The target is the ribosomal silencing factor RsfS from an unclassified Geomicrobium.

Target sequence: MNDQPLVKLAVQAADSKNAQNIKVLHMNGISVVADYFMITHGSSVKQVHAIASEVKEQAEKNGYETKRMEGYREGRWVLIDLGDVVAHVFHEDDRLYYNLEKLWGEADQIEVGRMLA

Starting nanobody, numbered sequentially along the chain: QVQLQESGGGLVQAGGSLRLSCAASGRTVSDYFVGWFRQAPGKEREFVAAIIGNRDNTNYADSVKGRFTISRDNAKNTVYLQMNSLKPEDTAVYYCAASDYGFPPPGMDYWGQGTQVTVSS

In silico complex, binder last:
């Protein structure tokens, strides 16, 4: 009922590039810029690029504007602002990925398995 | 947009305490990720502490855990860094920064000008 097409699209795009540990956080009361954060990682800079590019491309193909994209060149932490959803794609070696989840640890986590076929 | 102003830096003896303030104008700090960073001469800027959301979720660098406390006063639109048990290696310029998106962002959106903290032995 409260399925968000953009969330599902972002999760499926990331999964199609073998993104690991995909989490979706409902940001009510925590962020003013987005309703949801998607957080995931890849094992290499190349994989981070592939994940981030696919998320951006699939969102744009489905009519969602990319408001902001940062960090893509470095491939360590890529931020993709799609409006209601902000995707965070990390390189797995960054300890900051774990620290980021700790900061948002009280956010409601959305069951990702329902979004994958 | 938000503007950030740090204060409270200075010279202090090892073992002493300081409280840094980060006053915000334009928008409320409760809507942002707010963090403290520091940069010693010749070193890269490093994360110190952060507070996010109206639930006061916090995180600290390992080097300051147990000694530093980040907090927020929404009535004054100000974030604080209480620094206790200061060591000479804490000497640095301390910056307040804020972001809409998370920590550490590829680019924190707003930065203060910095305040010098010098800890003498």
């Amino acid at each position: 009922m409260n399925d968000q097409p953009l969330v599902k699209l972002a999760v499926q795009a990331a999964d199609s590039k073998n993104a690991q540990n995909i989490k979706v956080l409902h940001m009510n009361g925590i962020s003013v810029v987005a309703d949801y954060f998607m957080i995931t990682h890849g094992s290499s800079v190349k994989q981070v690029h592939a994940i981030a590019s696919e998320v951006k491309e699939q969102a744009e193909k489905n009519g969602y504007e990319t408001k902001r994209m940062e960090g893509y060149r470095e491939g360590r932490w890529v931020l993709i602002d799609l409006g209601d959803v902000v995707a965070h794609v990390f390189h797995e070696d960054d300890r900051l990925y774990y620290n980021l989840e700790k900061l948002w640890g009280e956010a409601d986590q959305i069951e990702v398995g329902r979004m994958l076929a | 947009q938000v503007q950030l102003q740090e204060s409270g830096g200075g010279l202090v003896q090892a073992g002493g305490s300081l409280r840094l303030s980060c006053a915000a104008s334009g928008r409320t700090v409760s809507d942002y990720f707010v963090g403290w960073f520091r940069q010693a001469p010749g070193k890269e800027r490093e994360f110190v502490a952060a507070i996010i959301g109206n639930r006061d979720n916090t995180n600290y660098a390992d080097s300051v855990k147990g000694r530093f406390t980040i907090s927020r006063d929404n009535a004054k639109n100000t974030v604080y860094l209480q620094m206790n048990s200061l060591k000479p290696e804490d000497t640095a310029v301390y910056y307040c920064a804020a972001s809409d998106y998370g920590f550490p962002p590829p680019g924190m959106d707003y930065w203060g000008q910095g305040t010098q903290v010098t800890v003498s032995s």

All structures and effects on binding described here come from computed models of the complex, not from measurements.

The first step, N59W in CDR2, is expected to reduce affinity relative to the starting design. The binder's Asn59 rests against the target's Leu103, and with tryptophan there the complex cannot be modelled reliably. The indole may be too bulky for this spot. The starting design is retained.

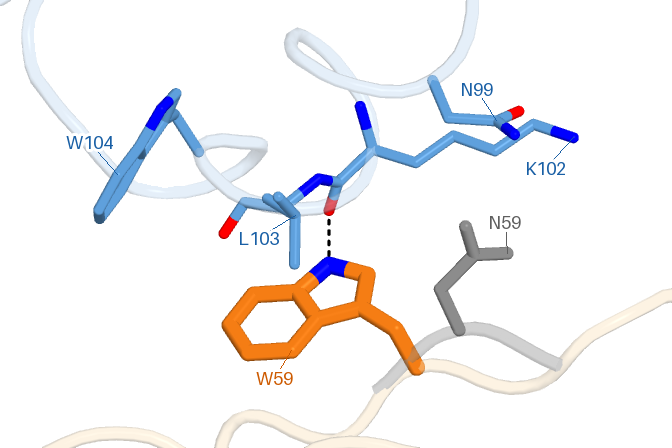
N59W near the target's Asn99, Lys102, Leu103 and Trp104, with the old side chain gray, the new one orange and target residues blue. Dashes in these pictures mark polar contacts in a single prediction; the description keeps to bonds found in a majority of the models.

With I52Y, also in CDR2, predicted binding is weaker. Ile52 lies against a hydrophobic patch formed by the target's Ile30, Leu103 and Trp104, which plausibly suits a compact aliphatic group better than a long ring with a polar tip. The variant has no dependable placement and is dropped.

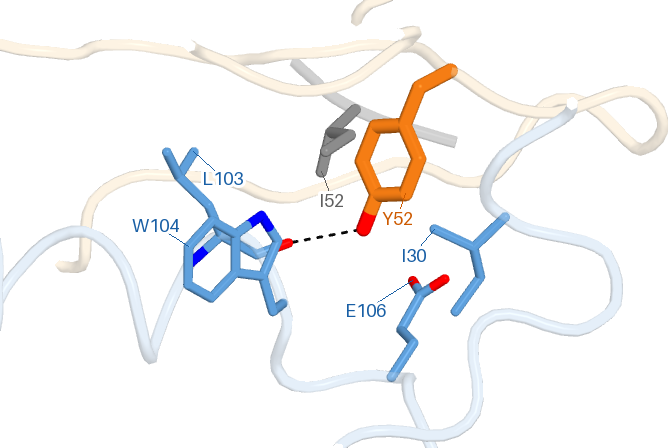
I52Y beside the target's Ile30, Leu103, Trp104 and Glu106.

Combining R27N, R55K and P104I ranks worse. Before the change, Arg27 in CDR1 has no lasting contact, Arg55 in CDR2 forms a salt bridge with the target's Glu106, and Pro104 in CDR3 leans on the target's Trp77. The new binding mode is too uncertain to assign blame, and none of these mutations is kept.

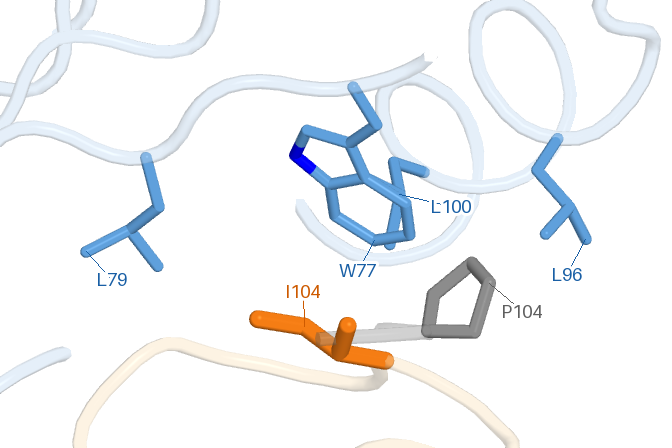
P104I with the target's Trp77, Leu79, Leu96 and Leu100.

F33Y, S99G and Y101L together are predicted to diminish binding. Phe33 in CDR1 only grazes the target's Leu103, and Ser99 in CDR3 makes no stable contact. Tyr101, however, lies across the target's Val33, Arg68, Leu79, Asp81 and Val86, hydrogen bonding to Asp81 and, through its backbone, to His88. Leucine lacks both ring and hydroxyl, making it a reasonable suspect, but no trustworthy complex emerges and the set is discarded.

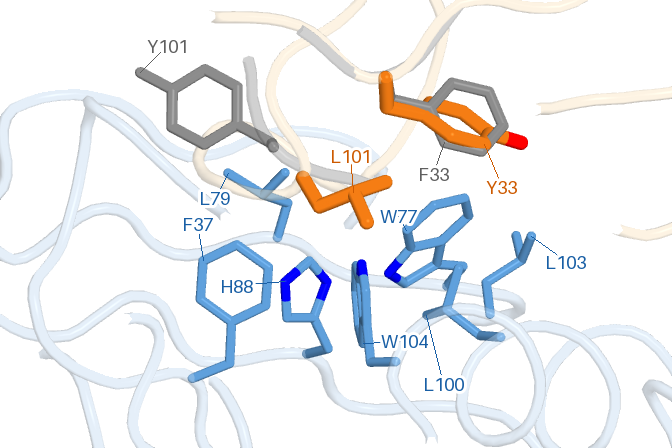
Y101L and F33Y, overlaid on the earlier design's pose, with the target's Phe37, Trp77, Leu79, His88, Leu100, Leu103 and Trp104.

D31V in CDR1 ranks worse. The binder's Asp31 just brushes the target's Val32, and the valine variant cannot be placed with confidence. So light a contact does not explain the result, and aspartate stays.

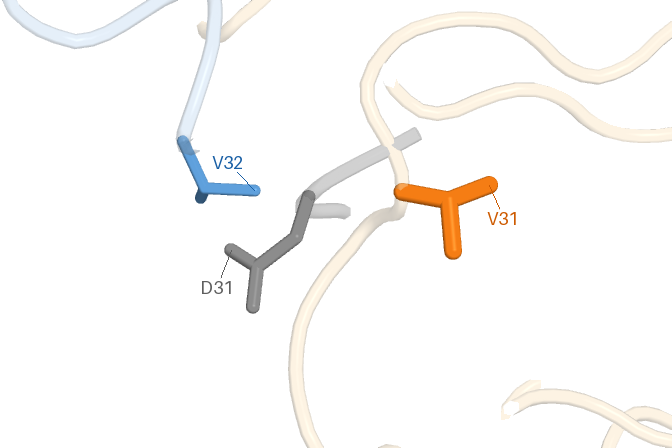
D31V, overlaid on the earlier design's pose, next to the target's Val32.

The next step joins Y101L, P104S and P106A in CDR3 and is expected to reduce affinity. It removes the broad Tyr101 contact along with two prolines, Pro104 against the target's Trp77 and Pro106 against its Glu70, Gly71 and Trp77. Lost packing and a more flexible loop could both contribute, though the model is too unsure to tell. The starting design is still the best design so far.

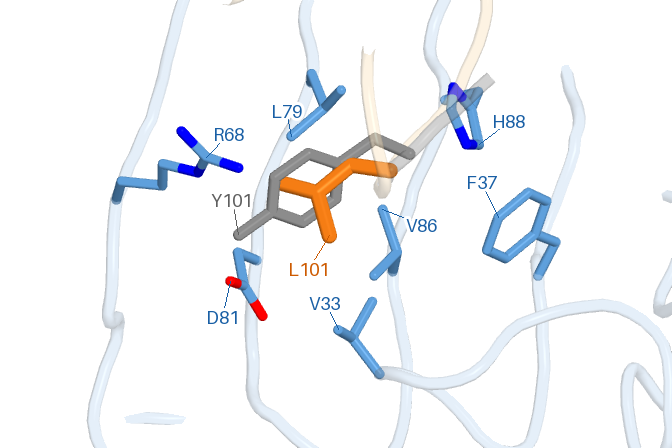
Y101L among the target's Val33, Phe37, Arg68, Leu79, Asp81, Val86 and His88.

N57G, F103Y and P106A together are predicted to boost binding greatly. The binder's Phe103 touched the target's Leu103; Tyr103 nestles among the target's Trp77, Tyr98, Leu100 and Leu103 and hydrogen bonds to the backbone of Tyr98. The other two positions give up contacts: Gly57 in CDR2 loses the asparagine's hydrogen bond to the target's Leu103 backbone and its contact with Glu106, and Ala106 only skims the target's Glu70 and Gly71.

The wider interface shifts as well. The binder's framework Phe47 meets the target's Tyr97, its Pro105 meets Tyr98, and its Arg55 trades Glu106 for Asp108 as a salt-bridge partner, while its Ala50 and Asn59 no longer sit against Leu103. The tyrosine is an attractive explanation, but the smaller residues may allow the rearrangement, so the credit is shared. This becomes the best design so far.

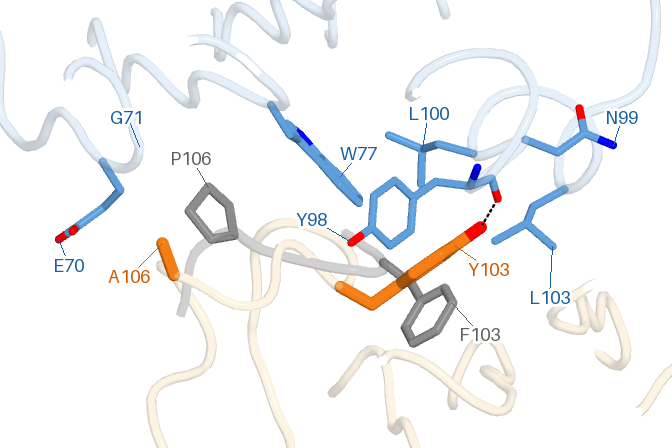
F103Y and P106A with the target's Glu70, Gly71, Trp77, Tyr98, Asn99, Leu100 and Leu103.

F33Y alone on this new background makes predicted binding much weaker. The binder's Phe33 is now surrounded by the target's Ile30, Phe37, Leu103 and Trp104. An added hydroxyl would probably crowd this nonpolar pocket or be buried without a partner. The variant gives no reliable complex and is set aside.

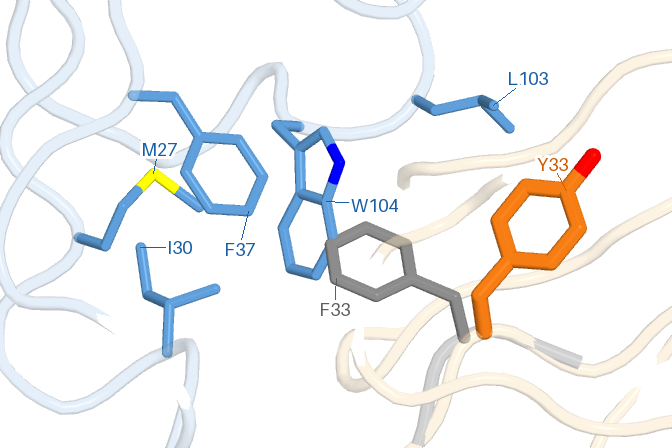
F33Y amid the target's Met27, Ile30, Phe37, Leu103 and Trp104.

Y103M ranks worse. Methionine makes only glancing contact with the target's Trp77 and Leu100 and lacks the tyrosine's hydrogen bond to the Tyr98 backbone. CDR2 gains some contacts, but the binder's Phe33 loses Leu103, Phe47 loses Tyr97, and Arg55 loses its salt bridge to Asp108. Hydrophobicity alone seems insufficient here, and Tyr103 is retained.

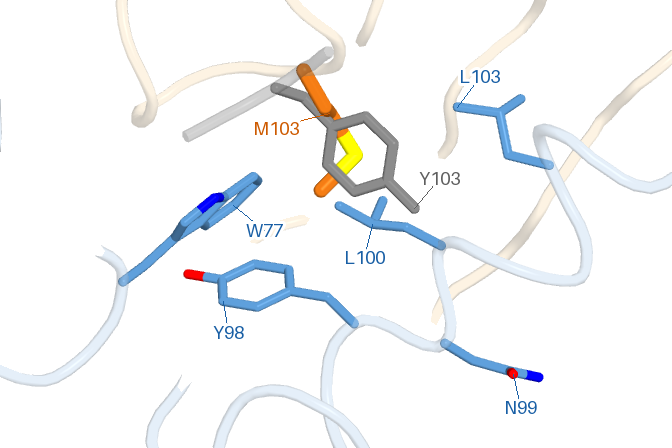
Y103M with the target's Trp77, Tyr98, Asn99, Leu100 and Leu103.

G107A in CDR3 is expected to enhance affinity. Gly107 forms a backbone hydrogen bond with the target's Arg68, whereas Ala107 rests against Glu70 instead. The methyl group adds a little contact surface and may restrain the loop, apparently outweighing the lost bond. The mutation joins the best design so far.

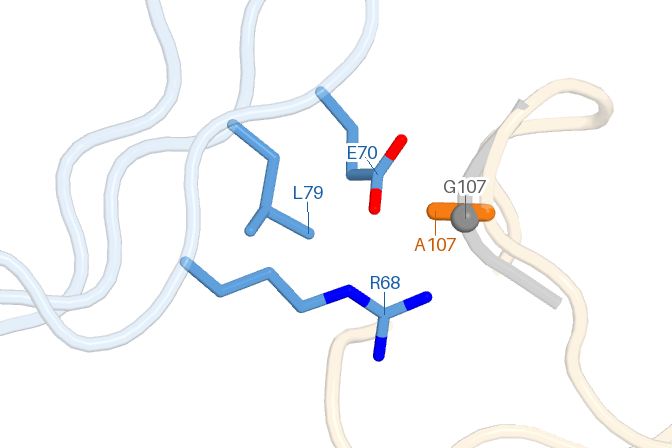
G107A near the target's Arg68, Glu70 and Leu79.

With V29I in CDR1, predicted binding is stronger. Neither valine nor isoleucine makes a persistent contact with the target, and the binder's Asp100 even loses a backbone hydrogen bond to the target's Ser31. The contacts do not account for the gain, though better packing within the nanobody is one possibility. Ile29 is carried forward.

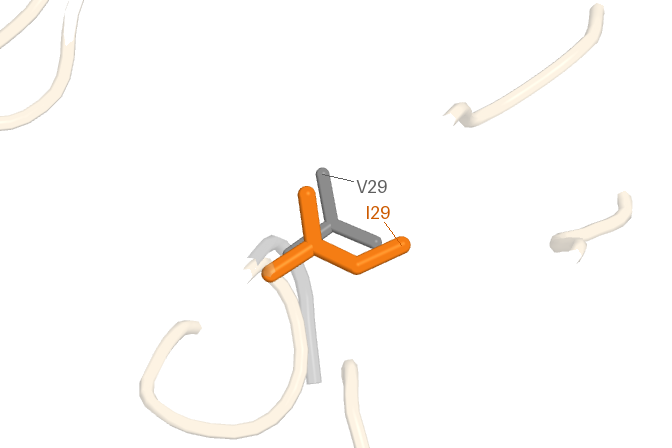
V29I, with no target residue close enough to be drawn.

T58N, N59Q and D109Q together rank far worse. The binder's Asn59 by now hydrogen bonds to the backbone of the target's Tyr98 and Asn99 and lies against Lys102; the longer glutamine keeps only faint contact. Neutral Gln109 in CDR3 gives up the aspartate's salt bridge to the target's Arg68, while position 58 is marginal before and after. The binder's Phe33 also loses Ile30, and its Pro105 loses Trp77. The broken polar interactions are likely causes, though their shares are unknown, and the set is dropped.

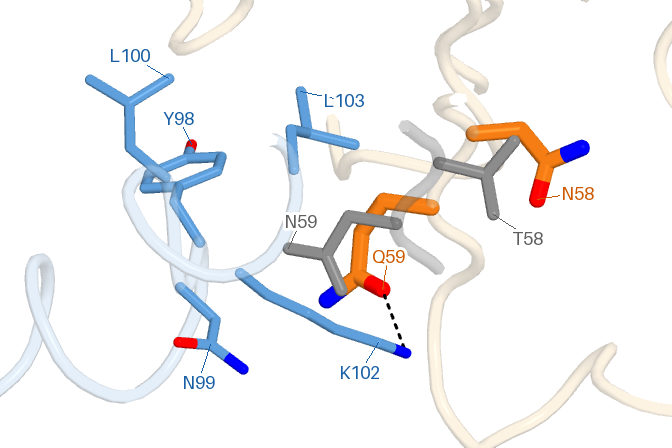
N59Q and T58N beside the target's Tyr98, Asn99, Leu100, Lys102 and Leu103.

The combination of F33Y, D100R and P104S is predicted to diminish binding sharply. Tyr33 keeps the target's Leu103 and Trp104 but loses Ile30 and Phe37. Arg100 adds the target's Val32 to the aspartate's contact with Val33, and Ser104 still touches the target's Trp77, although the binder's Pro105 no longer does. The binder's Ala107 gains a backbone hydrogen bond to Arg68. F33Y has already ranked far worse alone, so the other two mutations are hard to judge; none is kept.

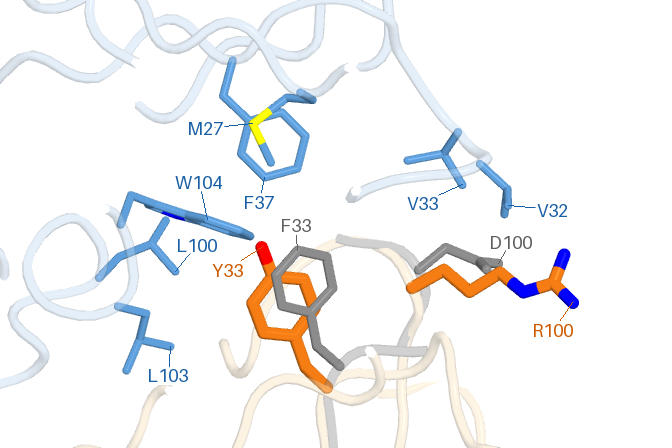
F33Y and D100R with the target's Met27, Val32, Val33, Phe37, Leu100, Leu103 and Trp104.

F33I, P104L and A106E are expected to reduce affinity substantially. Ile33 also misses the target's Ile30 and Phe37, suggesting that it cannot fill the pocket as the flat ring does. Leu104 touches the target's Glu70 and Trp77, and the binder's new Glu106 makes a backbone hydrogen bond to Arg68 but brings negative charge near the target's Glu74. The binder's Asn54 and Arg55 lose hydrogen bonds to the backbone of Gly29 and Asn28, respectively, and Pro105 leaves Trp77. New contacts with the target's Trp104 and Glu106 evidently do not compensate, and the variant is discarded.

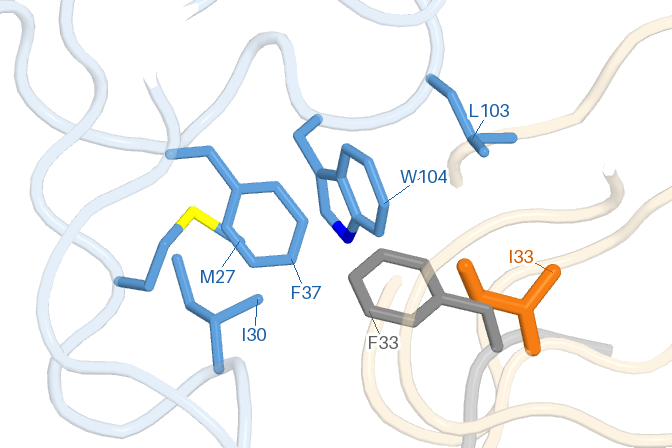
F33I amid the target's Met27, Ile30, Phe37, Leu103 and Trp104.

F33Y by itself, now on the design carrying Ala107 and Ile29, ranks far worse. Of the phenylalanine's partners on the target, only Trp104 remains. The binder's Ile52 gains Trp104 too, but Asn54 and Arg55 again lose their hydrogen bonds to the target backbone, and Pro105 loses Trp77. A single hydroxyl thus appears to unseat the ring and disturb both other loops. Phe33 stays.

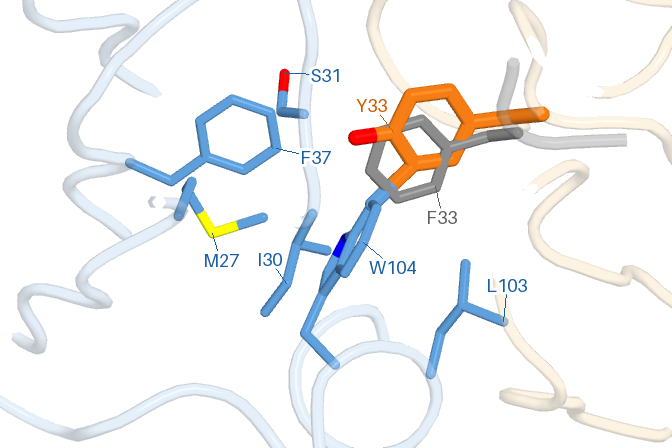
F33Y with the target's Met27, Ile30, Ser31, Phe37, Leu103 and Trp104.

With I52R, Y101N and P104F, predicted binding is much weaker. Arginine puts a charge where Ile52 meets the target's Ile30 and Leu103. Asparagine removes the Tyr101 ring and probably cannot reach the target's Asp81, and phenylalanine replaces the compact proline beside the target's Trp77. Any of these could be responsible, as no credible complex is obtained, and all are dropped.

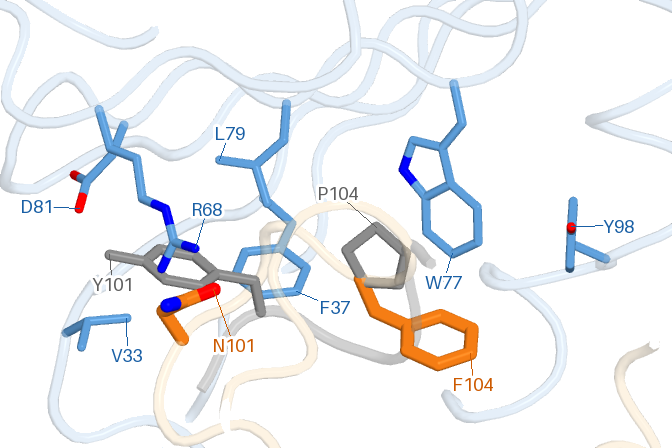
Y101N and P104F, overlaid on the earlier design's pose, with the target's Val33, Phe37, Arg68, Trp77, Leu79, Asp81 and Tyr98.

The best design overall carries V29I, N57G, F103Y, P106A and G107A. It ranks far better than the start, and its interface is modelled with confidence.

Final sequence: QVQLQESGGGLVQAGGSLRLSCAASGRTISDYFVGWFRQAPGKEREFVAAIIGNRDGTNYADSVKGRFTISRDNAKNTVYLQMNSLKPEDTAVYYCAASDYGYPPAAMDYWGQGTQVTVSS

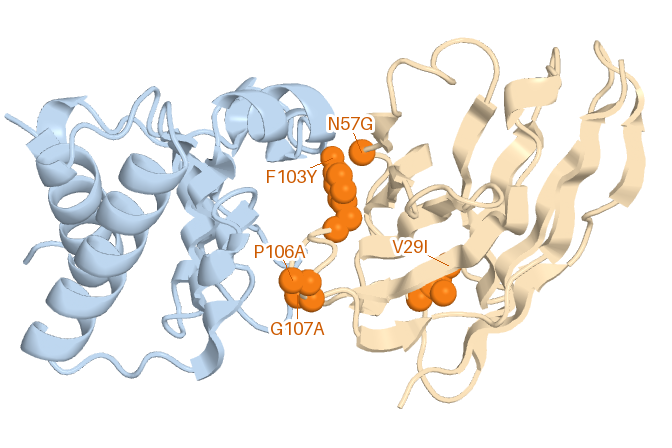
The final complex, with the target pale blue, the binder pale orange and side chains that differ from the start as orange spheres.

For this target, the predictions favor a binder built around aromatic anchors. Position 33 prefers phenylalanine in the nonpolar pocket of the target's Ile30, Phe37, Leu103 and Trp104. Position 103 prefers tyrosine, which fits among the target's Trp77, Tyr98, Leu100 and Leu103 and hydrogen bonds to the backbone from Tyr98 to Leu100. Tyr101 covers the target's Val33, Arg68, Leu79 and Val86 and bonds to Asp81, although it is only ever replaced alongside other residues.

Around these anchors, the models favor the binder's aliphatic Ile52 against Ile30 and Leu103, its Phe47 against Tyr97 and Tyr98, and its prolines at 104 and 105 against Trp77. Polar support comes from the binder's Asn54, Arg55 and Asn59, which bond to the target backbone, and from acidic Asp109 opposite the target's Arg68. Small residues at binder positions 57 and 106 accompany the largest predicted gain, and alanine at 107 and isoleucine at 29 each help individually. The predictions argue against a hydroxyl at binder position 33, bulky rings at 52 or 59, methionine at 103 and valine at 31. More tentatively, they disfavor shrinking Tyr101, neutralizing Asp109 or placing an acid near the target's Glu74.